The surface this nanobody covers on CsgE, a curli assembly and transport component from Hymenobacter, is one face of a helix together with the strand beside it. It mixes acidic and polar side chains with hydrophobic ones. All structures and binding effects described here are computed, and none has been measured.

Target sequence: MASQRQRAKLGPEASGLVLDQTITKIGHDFYDQFYSRWEAPNGIDDFTVVIGEKPSRGNNAIITVTVNNEQLLEFPLQGKEEIIMDASQQAIEIASNSLQESFNLSQQLERGNKQALETY

Starting nanobody: QVQLVESGGGLVQAGGTLKLSCAASGSISSIRNMAWYRQAPGKQRELVASIANFVSLYYADSVKGRFTISKDNAENTLYLRMNSLKPEDTAVYYCKASAYESDGRYDYWGQGTQVTVSS

Modelled complex:
Amino acid sequence: MASQRQRAKLGPEASGLVLDQTITKIGHDFYDQFYSRWEAPNGIDDFTVVIGEKPSRGNNAIITVTVNNEQLLEFPLQGKEEIIMDASQQAIEIASNSLQESFNLSQQLERGNKQALETY
Amino acid sequence: QVQLVESGGGLVQAGGTLKLSCAASGSISSIRNMAWYRQAPGKQRELVASIANFVSLYYADSVKGRFTISKDNAENTLYLRMNSLKPEDTAVYYCKASAYESDGRYDYWGQGTQVTVSS
């Protein structure tokens, strides 16, 4: 039984794009939380993350998260600071995992092509 | 100062069901988000499912409809109920918690529990 601890990195360090296409104050607050804590996976610097918002009735925003033209998330968000903080952290985790998976796949394809050429 | 202990893994036939548990202890009031990750041999660790404090749920496409993440706040235990298991689900499953502490934000990981699905 052992737990491991890692200090989470803070703030943006990557050269990719994180765009704000939100409409409401709730959406802008979500984007600010997302952007301030966003960190691209190591070695991945060519990406676009779009934080968007769909029209909604009532006091909730409908937030979307799109990575490289693929929408990963769409969810209602209440305008409470703790909810926005928790949701933005979860969205960061999901977006970062998506970039890592796409990067891993592209490397596997490049290695397979290179091996085929060398063995021919 | 958060400790995570996974349990409930094992060997199961394809189509079977398992329920994983992750007990959290220590400075648990600082935990905001929890998740299950898995790592198959020769692959990188991947996100399976996550839950935020206010019932914001996420599932990877490969497990959606088959897996259910839940949390018992009274017992500070995260669960993953896995139905219709496939050999592709074979992996070590890890519990993760993200906490906000006075000196920053930290991620905590458990030691993992093995799930093996036989064909």

Residues are numbered sequentially along each chain, not by an antibody scheme. Every mutation is in the binder, and each variant is built on and compared with the incumbent, the best design so far.

## Variant 1: Y58L

Binder Tyr58, in CDR2, rests against target Leu73 and Ile94. What happens when leucine takes its place?

Prediction: Binding is computed to be far weaker, and the starting design stays. The variant has no reliable pose. Leucine is hydrophobic too, but probably cannot match the broad ring as a cover for these two side chains.

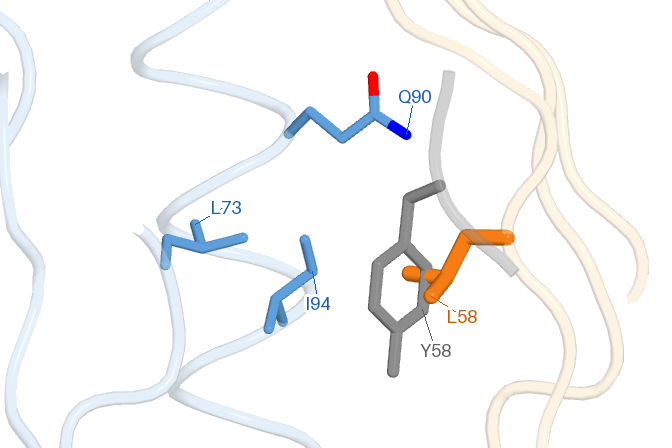
Y58L beside target Leu73, Gln90 and Ile94, with the old side chain gray, the new one orange and target residues blue. Here and below, any dashes link polar atoms that lie close in one sampled model; the description keeps to bonds found in a majority of the models.

## Variant 2: Y106G

Tyr106, in CDR3, has no steady contact with the target. How does glycine fare there?

Prediction: The variant underperforms in silico and is dropped. Its placement is uncertain, and no lost contact explains why. The ring may support the loop's shape, which a flexible glycine would loosen.

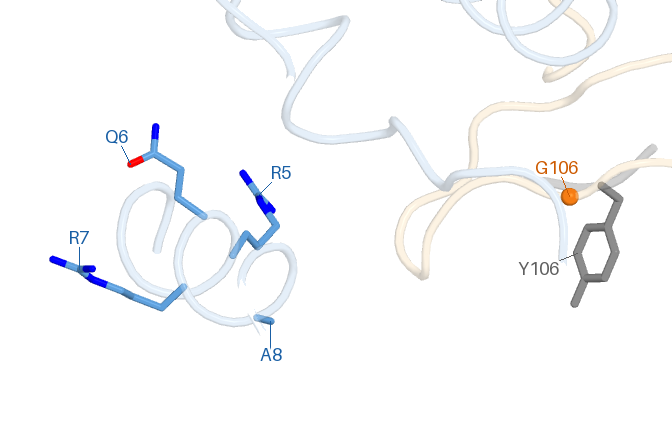
Y106G with target Arg5, Gln6, Arg7 and Ala8.

## Variant 3: F54I/K96Y

Phe54, in CDR2, lies against target Glu82 and Ile83, while Lys96, in CDR3, forms a salt bridge with target Glu93. What follows from isoleucine and tyrosine at these positions?

Prediction: The pair is far inferior by the score and is discarded. No dependable pose emerges. An aromatic contact and a charge pair disappear together, and either loss could be responsible.

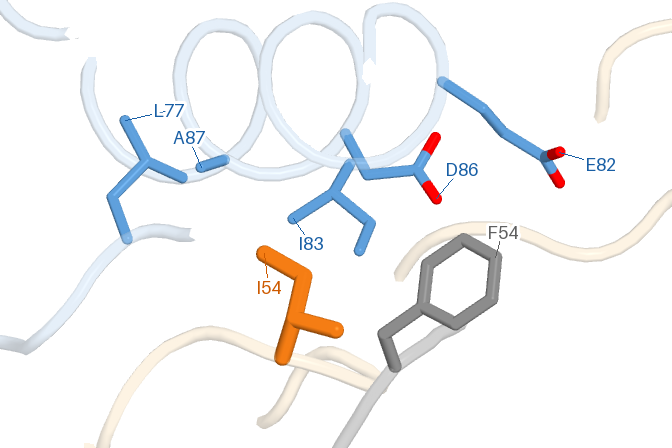
F54I near target Glu82, Ile83, Asp86 and Ala87.

## Variant 4: S50G

Ser50, in CDR2, hydrogen-bonds to target Gln90 through both side chain and backbone. What does removing its side chain do?

Prediction: Predicted binding is much weaker, so the incumbent stands. The model cannot place this variant with confidence. Glycine offers neither a polar group nor a packing surface, and may leave a gap against the target helix.

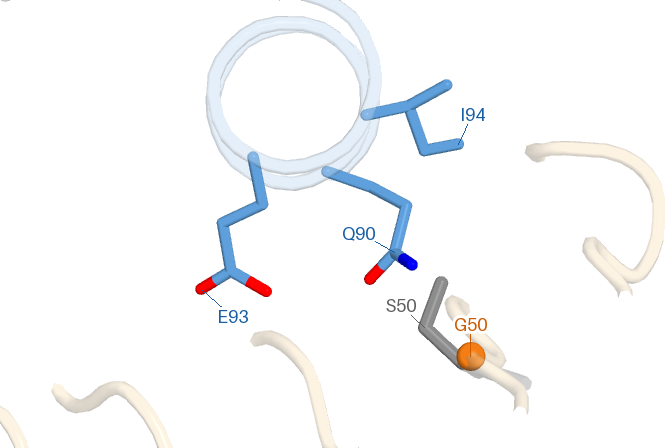
S50G facing target Gln90, Glu93 and Ile94.

## Variant 5: S50Y/D103W

Ser50, the partner of target Gln90, now becomes tyrosine, and Asp103, a CDR3 residue without a steady target contact, becomes tryptophan. How do the two rings fare?

Prediction: This variant underperforms badly in silico and is set aside. It finds no convincing pose. Tyrosine may be too bulky for the space at position 50, though the tryptophan could also be at fault.

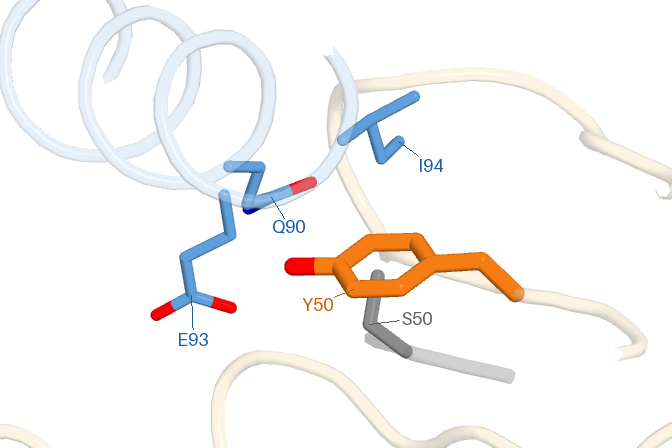
S50Y with target Gln90, Glu93 and Ile94.

## Variant 6: N53R/F54E

In CDR2, Asn53 only grazes target Asp86, and Phe54 leans on target Glu82 and Ile83. What is the effect of giving both positions a charge?

Prediction: Modelled binding is far weaker, and neither mutation is kept. The pose is unreliable. Arginine might suit this acidic patch, but glutamate puts like charges together and removes the ring from Ile83. That is a plausible cause, although the mutations are not separated.

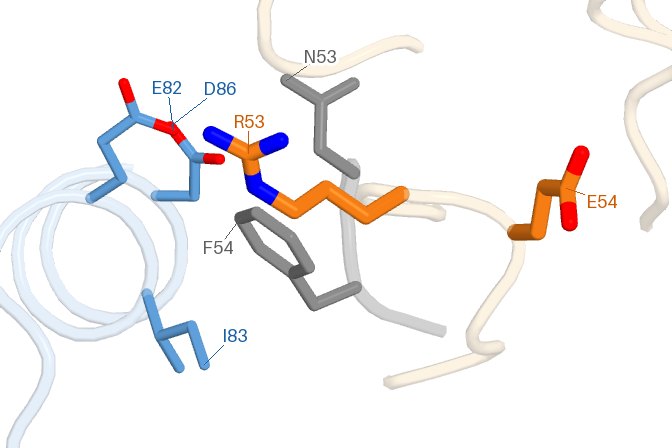
N53R/F54E laid onto the earlier design's pose, near target Glu82, Ile83 and Asp86.

## Variant 7: S98T/R105F

In CDR3, Ser98 makes no lasting target contact and Arg105 lies against target Gln89. How do threonine and phenylalanine compare?

Prediction: The variant outperforms in silico and becomes the incumbent. Thr98 meets Gln89, and Phe105 packs against target Arg37, Met85 and Gln89. Elsewhere, binder Leu47 and Ser50 gain contacts with target Glu93, while Ala52 loses its packing on target Asp86. A ring probably suits the methionine and removes a positive charge near Arg37, but the credit belongs to the pair.

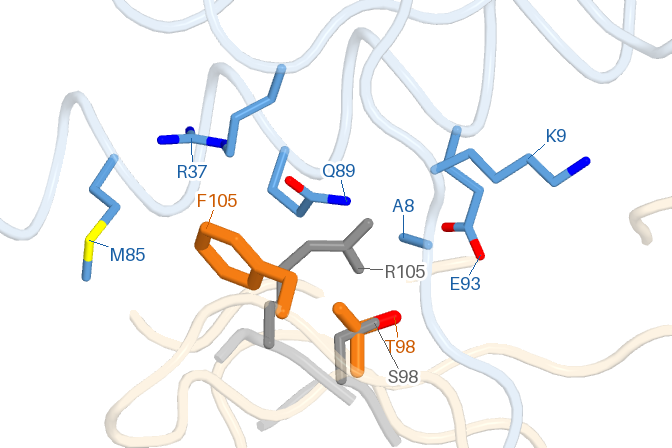
S98T/R105F with target Arg37, Met85, Gln89 and Glu93.

## Variant 8: V55I

Val55, in CDR2, does not consistently touch the target. What does the slightly larger isoleucine do?

Prediction: It is inferior by the score, and valine stays. Ile55 reaches target Leu73, Phe75, Gln90 and Ala91, and its backbone hydrogen-bonds to Gln90. However, hydrogen bonds from binder Gln44 to target Asn104, Ser50 to Glu93, and the Ser56 backbone to Gln90 are lost. The new packing seems to come at the expense of the wider fit.

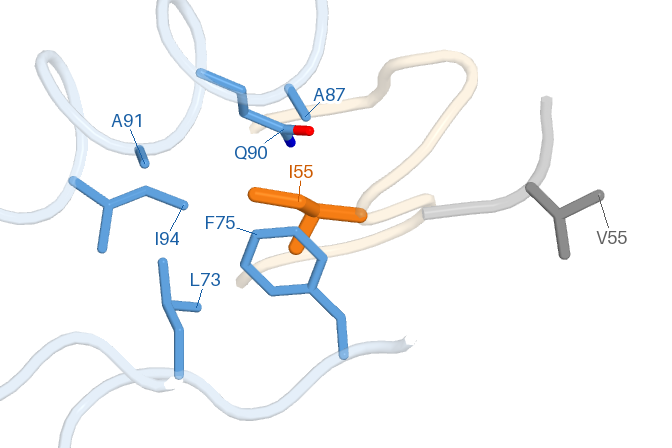
V55I, with the old binder laid onto the new pose, near target Leu73, Phe75, Gln90 and Ala91.

## Variant 9: D103N/F105K

Asp103 has no steady target partner, whereas Phe105 covers target Arg37, Met85 and Gln89. What happens with asparagine and lysine here?

Prediction: Predicted binding is far weaker, and the incumbent is unchanged. Asn103 likewise finds no partner, and Lys105 merely brushes Gln89. Binder Ser50 and Ser56 lose hydrogen bonds to target Glu93 and Gln90, respectively, and Phe54 loses contact with target Asp86. Trading the ring for a positive charge near Arg37 is the likelier cause, though it is not isolated.

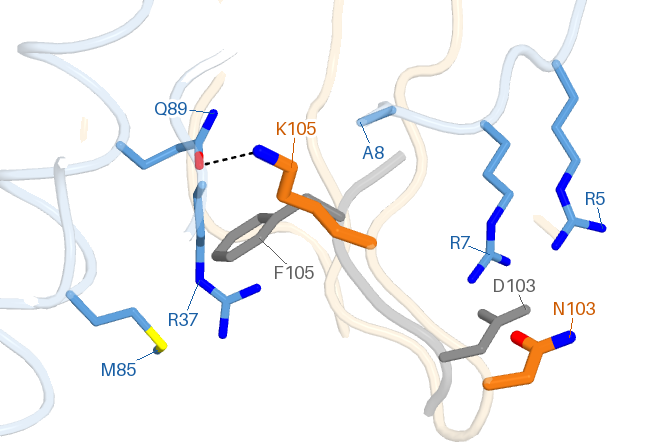
D103N/F105K with target Arg37, Met85 and Gln89.

## Variant 10: S56I

Ser56, in CDR2, hydrogen-bonds to target Gln90 through its side chain and backbone. How does isoleucine fare in its place?

Prediction: S56I is superior by the score and is carried forward. The pose shifts, and Ile56 packs against target Leu73, Phe75 and Gln90 while keeping the backbone hydrogen bond. Covering the hydrophobic residues of the strand appears to be worth more than the serine hydroxyl.

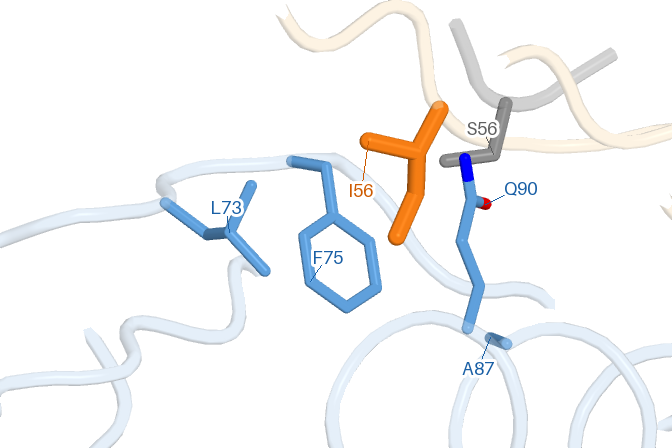
S56I with target Leu73, Phe75, Ala87 and Gln90.

## Variant 11: R32V/F54Y

Arg32, in CDR1, now packs against and forms salt bridges with target Glu82 and Asp86. Phe54 sits on target Glu82 and Ile83. What do valine and tyrosine do to this corner?

Prediction: The variant falls far behind in silico and is not kept. No trustworthy pose is found. Valine removes the salt bridges and tyrosine adds a hydroxyl where space may be tight, so the result cannot be pinned on the lost charge.

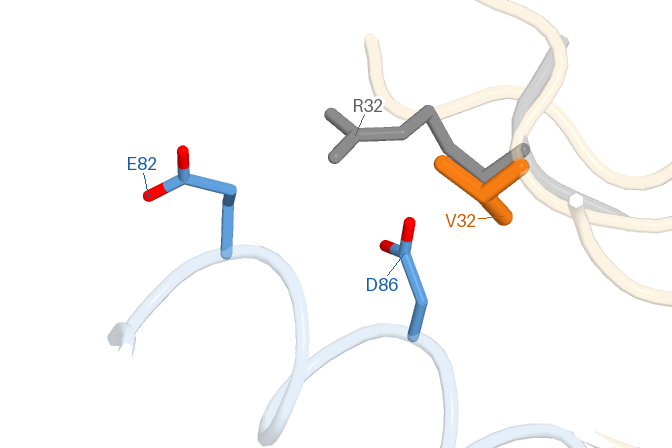
R32V near target Glu82 and Asp86.

## Variant 12: A52G

Ala52, in CDR2, makes only glancing contact with target Gln90. What comes of deleting its methyl group?

Prediction: Predicted binding is stronger, and Gly52 joins the incumbent. Glycine also just skims Gln90, but binder Asn33 now packs against that residue and Lys96 against target Glu93. The benefit is probably indirect, with extra room or backbone freedom letting nearby residues settle closer.

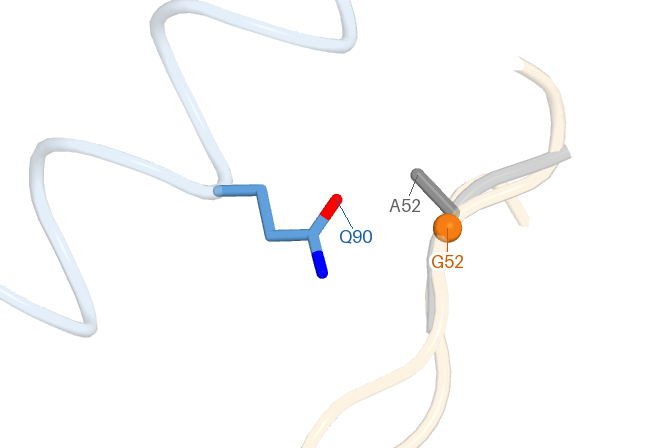
A52G beside target Gln90.

## Variant 13: T98L/Y100H

In CDR3, Thr98 now lightly touches target Gln89 and Glu93, and Tyr100 rests on target Met85. How do leucine and histidine compare?

Prediction: The pair underperforms in silico, so Thr98 and Tyr100 remain. Leu98 packs against Gln89 and His100 still meets Met85, so the contacts give no clear explanation. The smaller, more polar histidine may cover methionine less well, or leucine may strain the loop.

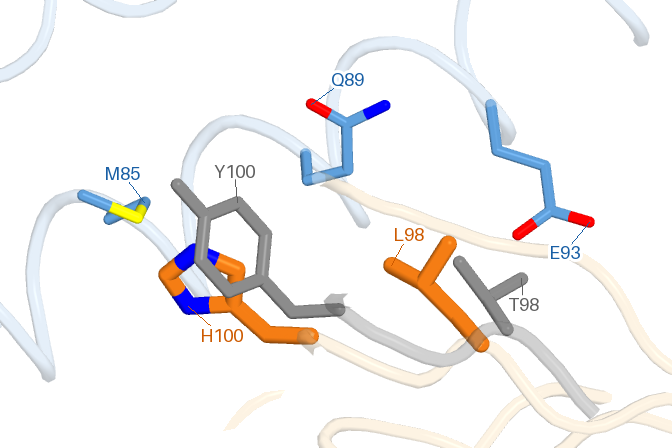
T98L/Y100H with target Met85, Gln89 and Glu93.

## Variant 14: Y58L

Tyr58 still lies on target Leu73 and Ile94, but its CDR2 neighbours now include Gly52 and Ile56. How does leucine fare in this setting?

Prediction: It is again far inferior by the score, and tyrosine stays. This time Leu58 is placed against the same residues, and binder Val55 gains contact with target Ala87. Touching the same partners is evidently not enough, and the size and flat shape of the ring probably matter.

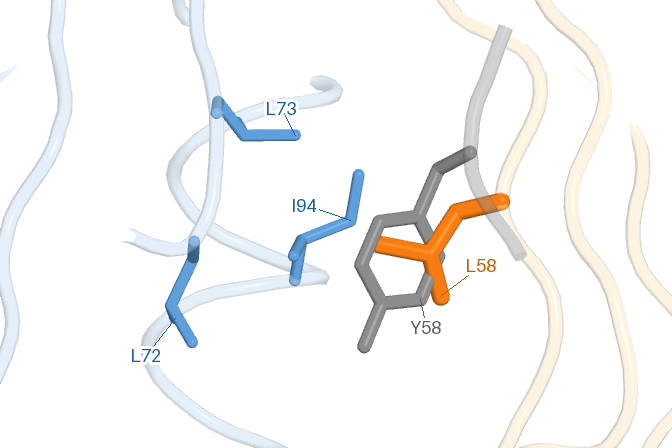
Y58L with target Leu72, Leu73 and Ile94.

## Variant 15: I51L/I56L

In CDR2, Ile51 scarcely reaches target Gln90. Ile56 packs against target Leu73, Phe75, Ala87 and Gln90, with a backbone hydrogen bond to the last. What changes if both become leucine?

Prediction: The two designs are about level in silico, and the incumbent is retained. Leu51 remains marginal, while Leu56 keeps all these contacts except Ala87. Binder Tyr58 loses its contact with Leu73. Position 56 seems to accept either branched hydrophobic side chain.

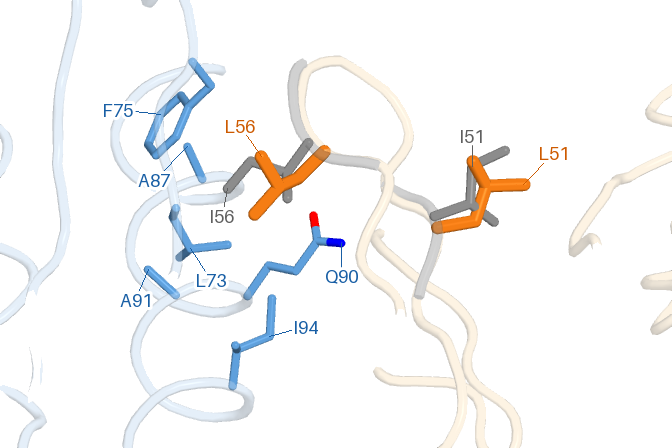
I51L/I56L with target Leu73, Phe75, Ala87 and Gln90.

## Variant 16: E101D

The binder's Glu101, in CDR3, has no steady contact with the target. What does shortening it to aspartate do?

Prediction: Predicted binding is essentially unchanged, and the mutation is not adopted. Asp101 makes no steady contact either. Keeping the charge at a position away from the interface presumably disturbs little.

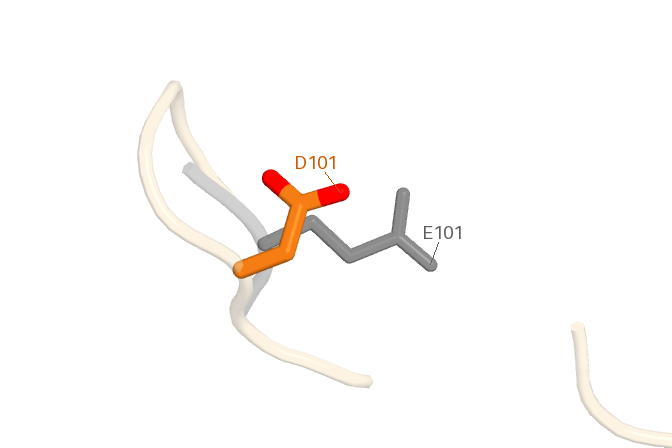
E101D, with no target residue close enough to be drawn.

## Variant 17: N33S/S50L

Asn33, in CDR1, packs against target Gln90, and Ser50 hydrogen-bonds to the same residue. What is the effect of serine at 33 and leucine at 50?

Prediction: This variant outperforms the incumbent in silico and replaces it. Ser33 stays on Gln90, and Leu50 packs against target Gln90, Glu93 and Ile94. Binder Arg32 gains a backbone hydrogen bond to Gln90, while Phe105 loses touch with target Arg37. Leucine may fill a space that glycine leaves empty and tyrosine overfills, though Ser33 could share the credit.

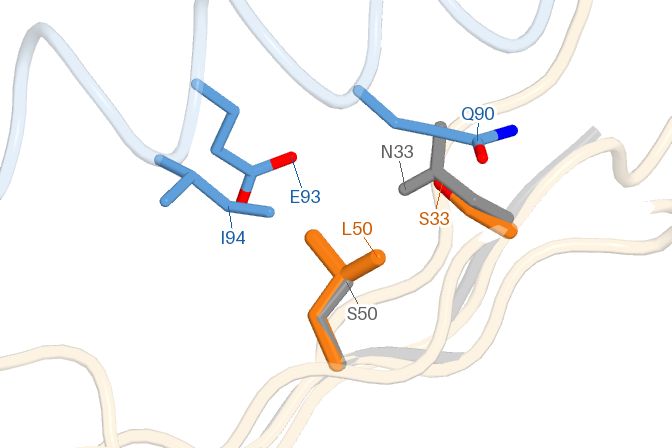
N33S/S50L with target Gln90, Glu93 and Ile94.

## Variant 18: R32T

Arg32 forms salt bridges with target Glu82 and Asp86, packs against Asp86, and hydrogen-bonds through its backbone to target Gln90. How does threonine compare?

Prediction: The variant is roughly equal by the score, and Arg32 is left in place. Thr32 gives up the salt bridges but keeps the packing and the backbone bond. The charge pairs apparently add little here, which hints that the R32V/F54Y result owes more to the tyrosine or to valine itself.

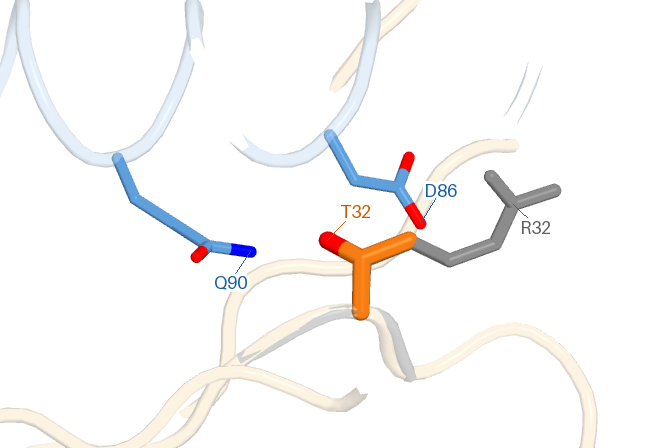
R32T, with the old binder laid onto the new pose, near target Asp86 and Gln90.

## What this target wants

The best design overall is variant 17, which carries N33S/S50L/A52G/S56I/S98T/R105F. Its predicted binding is far stronger than that of the starting design, and its interface is modelled with confidence.

Final nanobody: QVQLVESGGGLVQAGGTLKLSCAASGSISSIRSMAWYRQAPGKQRELVALIGNFVILYYADSVKGRFTISKDNAENTLYLRMNSLKPEDTAVYYCKATAYESDGFYDYWGQGTQVTVSS

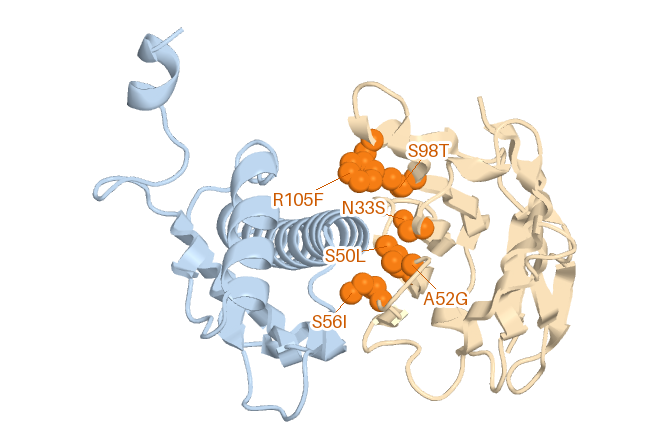
The whole final complex, with the target pale blue, the binder pale orange and side chains that differ from the start as orange spheres.

The predictions favor hydrophobic cover from CDR2 across the target's helix and strand. That means Tyr58 over target Leu73 and Ile94, isoleucine or leucine at 56 against target Leu73 and Phe75, and Gly52 nearby. Leu50, tested together with Ser33, fills in around target Gln90, the residue on which CDR1 and CDR2 converge.

They also favor keeping the rings of Phe54 on target Ile83, and of Tyr100 and Phe105 on target Met85, although these positions change only in double mutants. Binder Lys96 and Tyr37 give target Glu93 a salt bridge and a hydrogen bond, while framework Leu47 and Gln44 meet target Asn97 and Asn104 farther along the helix. Position 32 takes arginine or threonine about equally well.

The predictions argue against leucine at 58, glycine at 50 or 106, and isoleucine at 55, despite its extra contacts. With less certainty, they also discourage a bulky ring at 50, an acid at 54 and lysine at 105.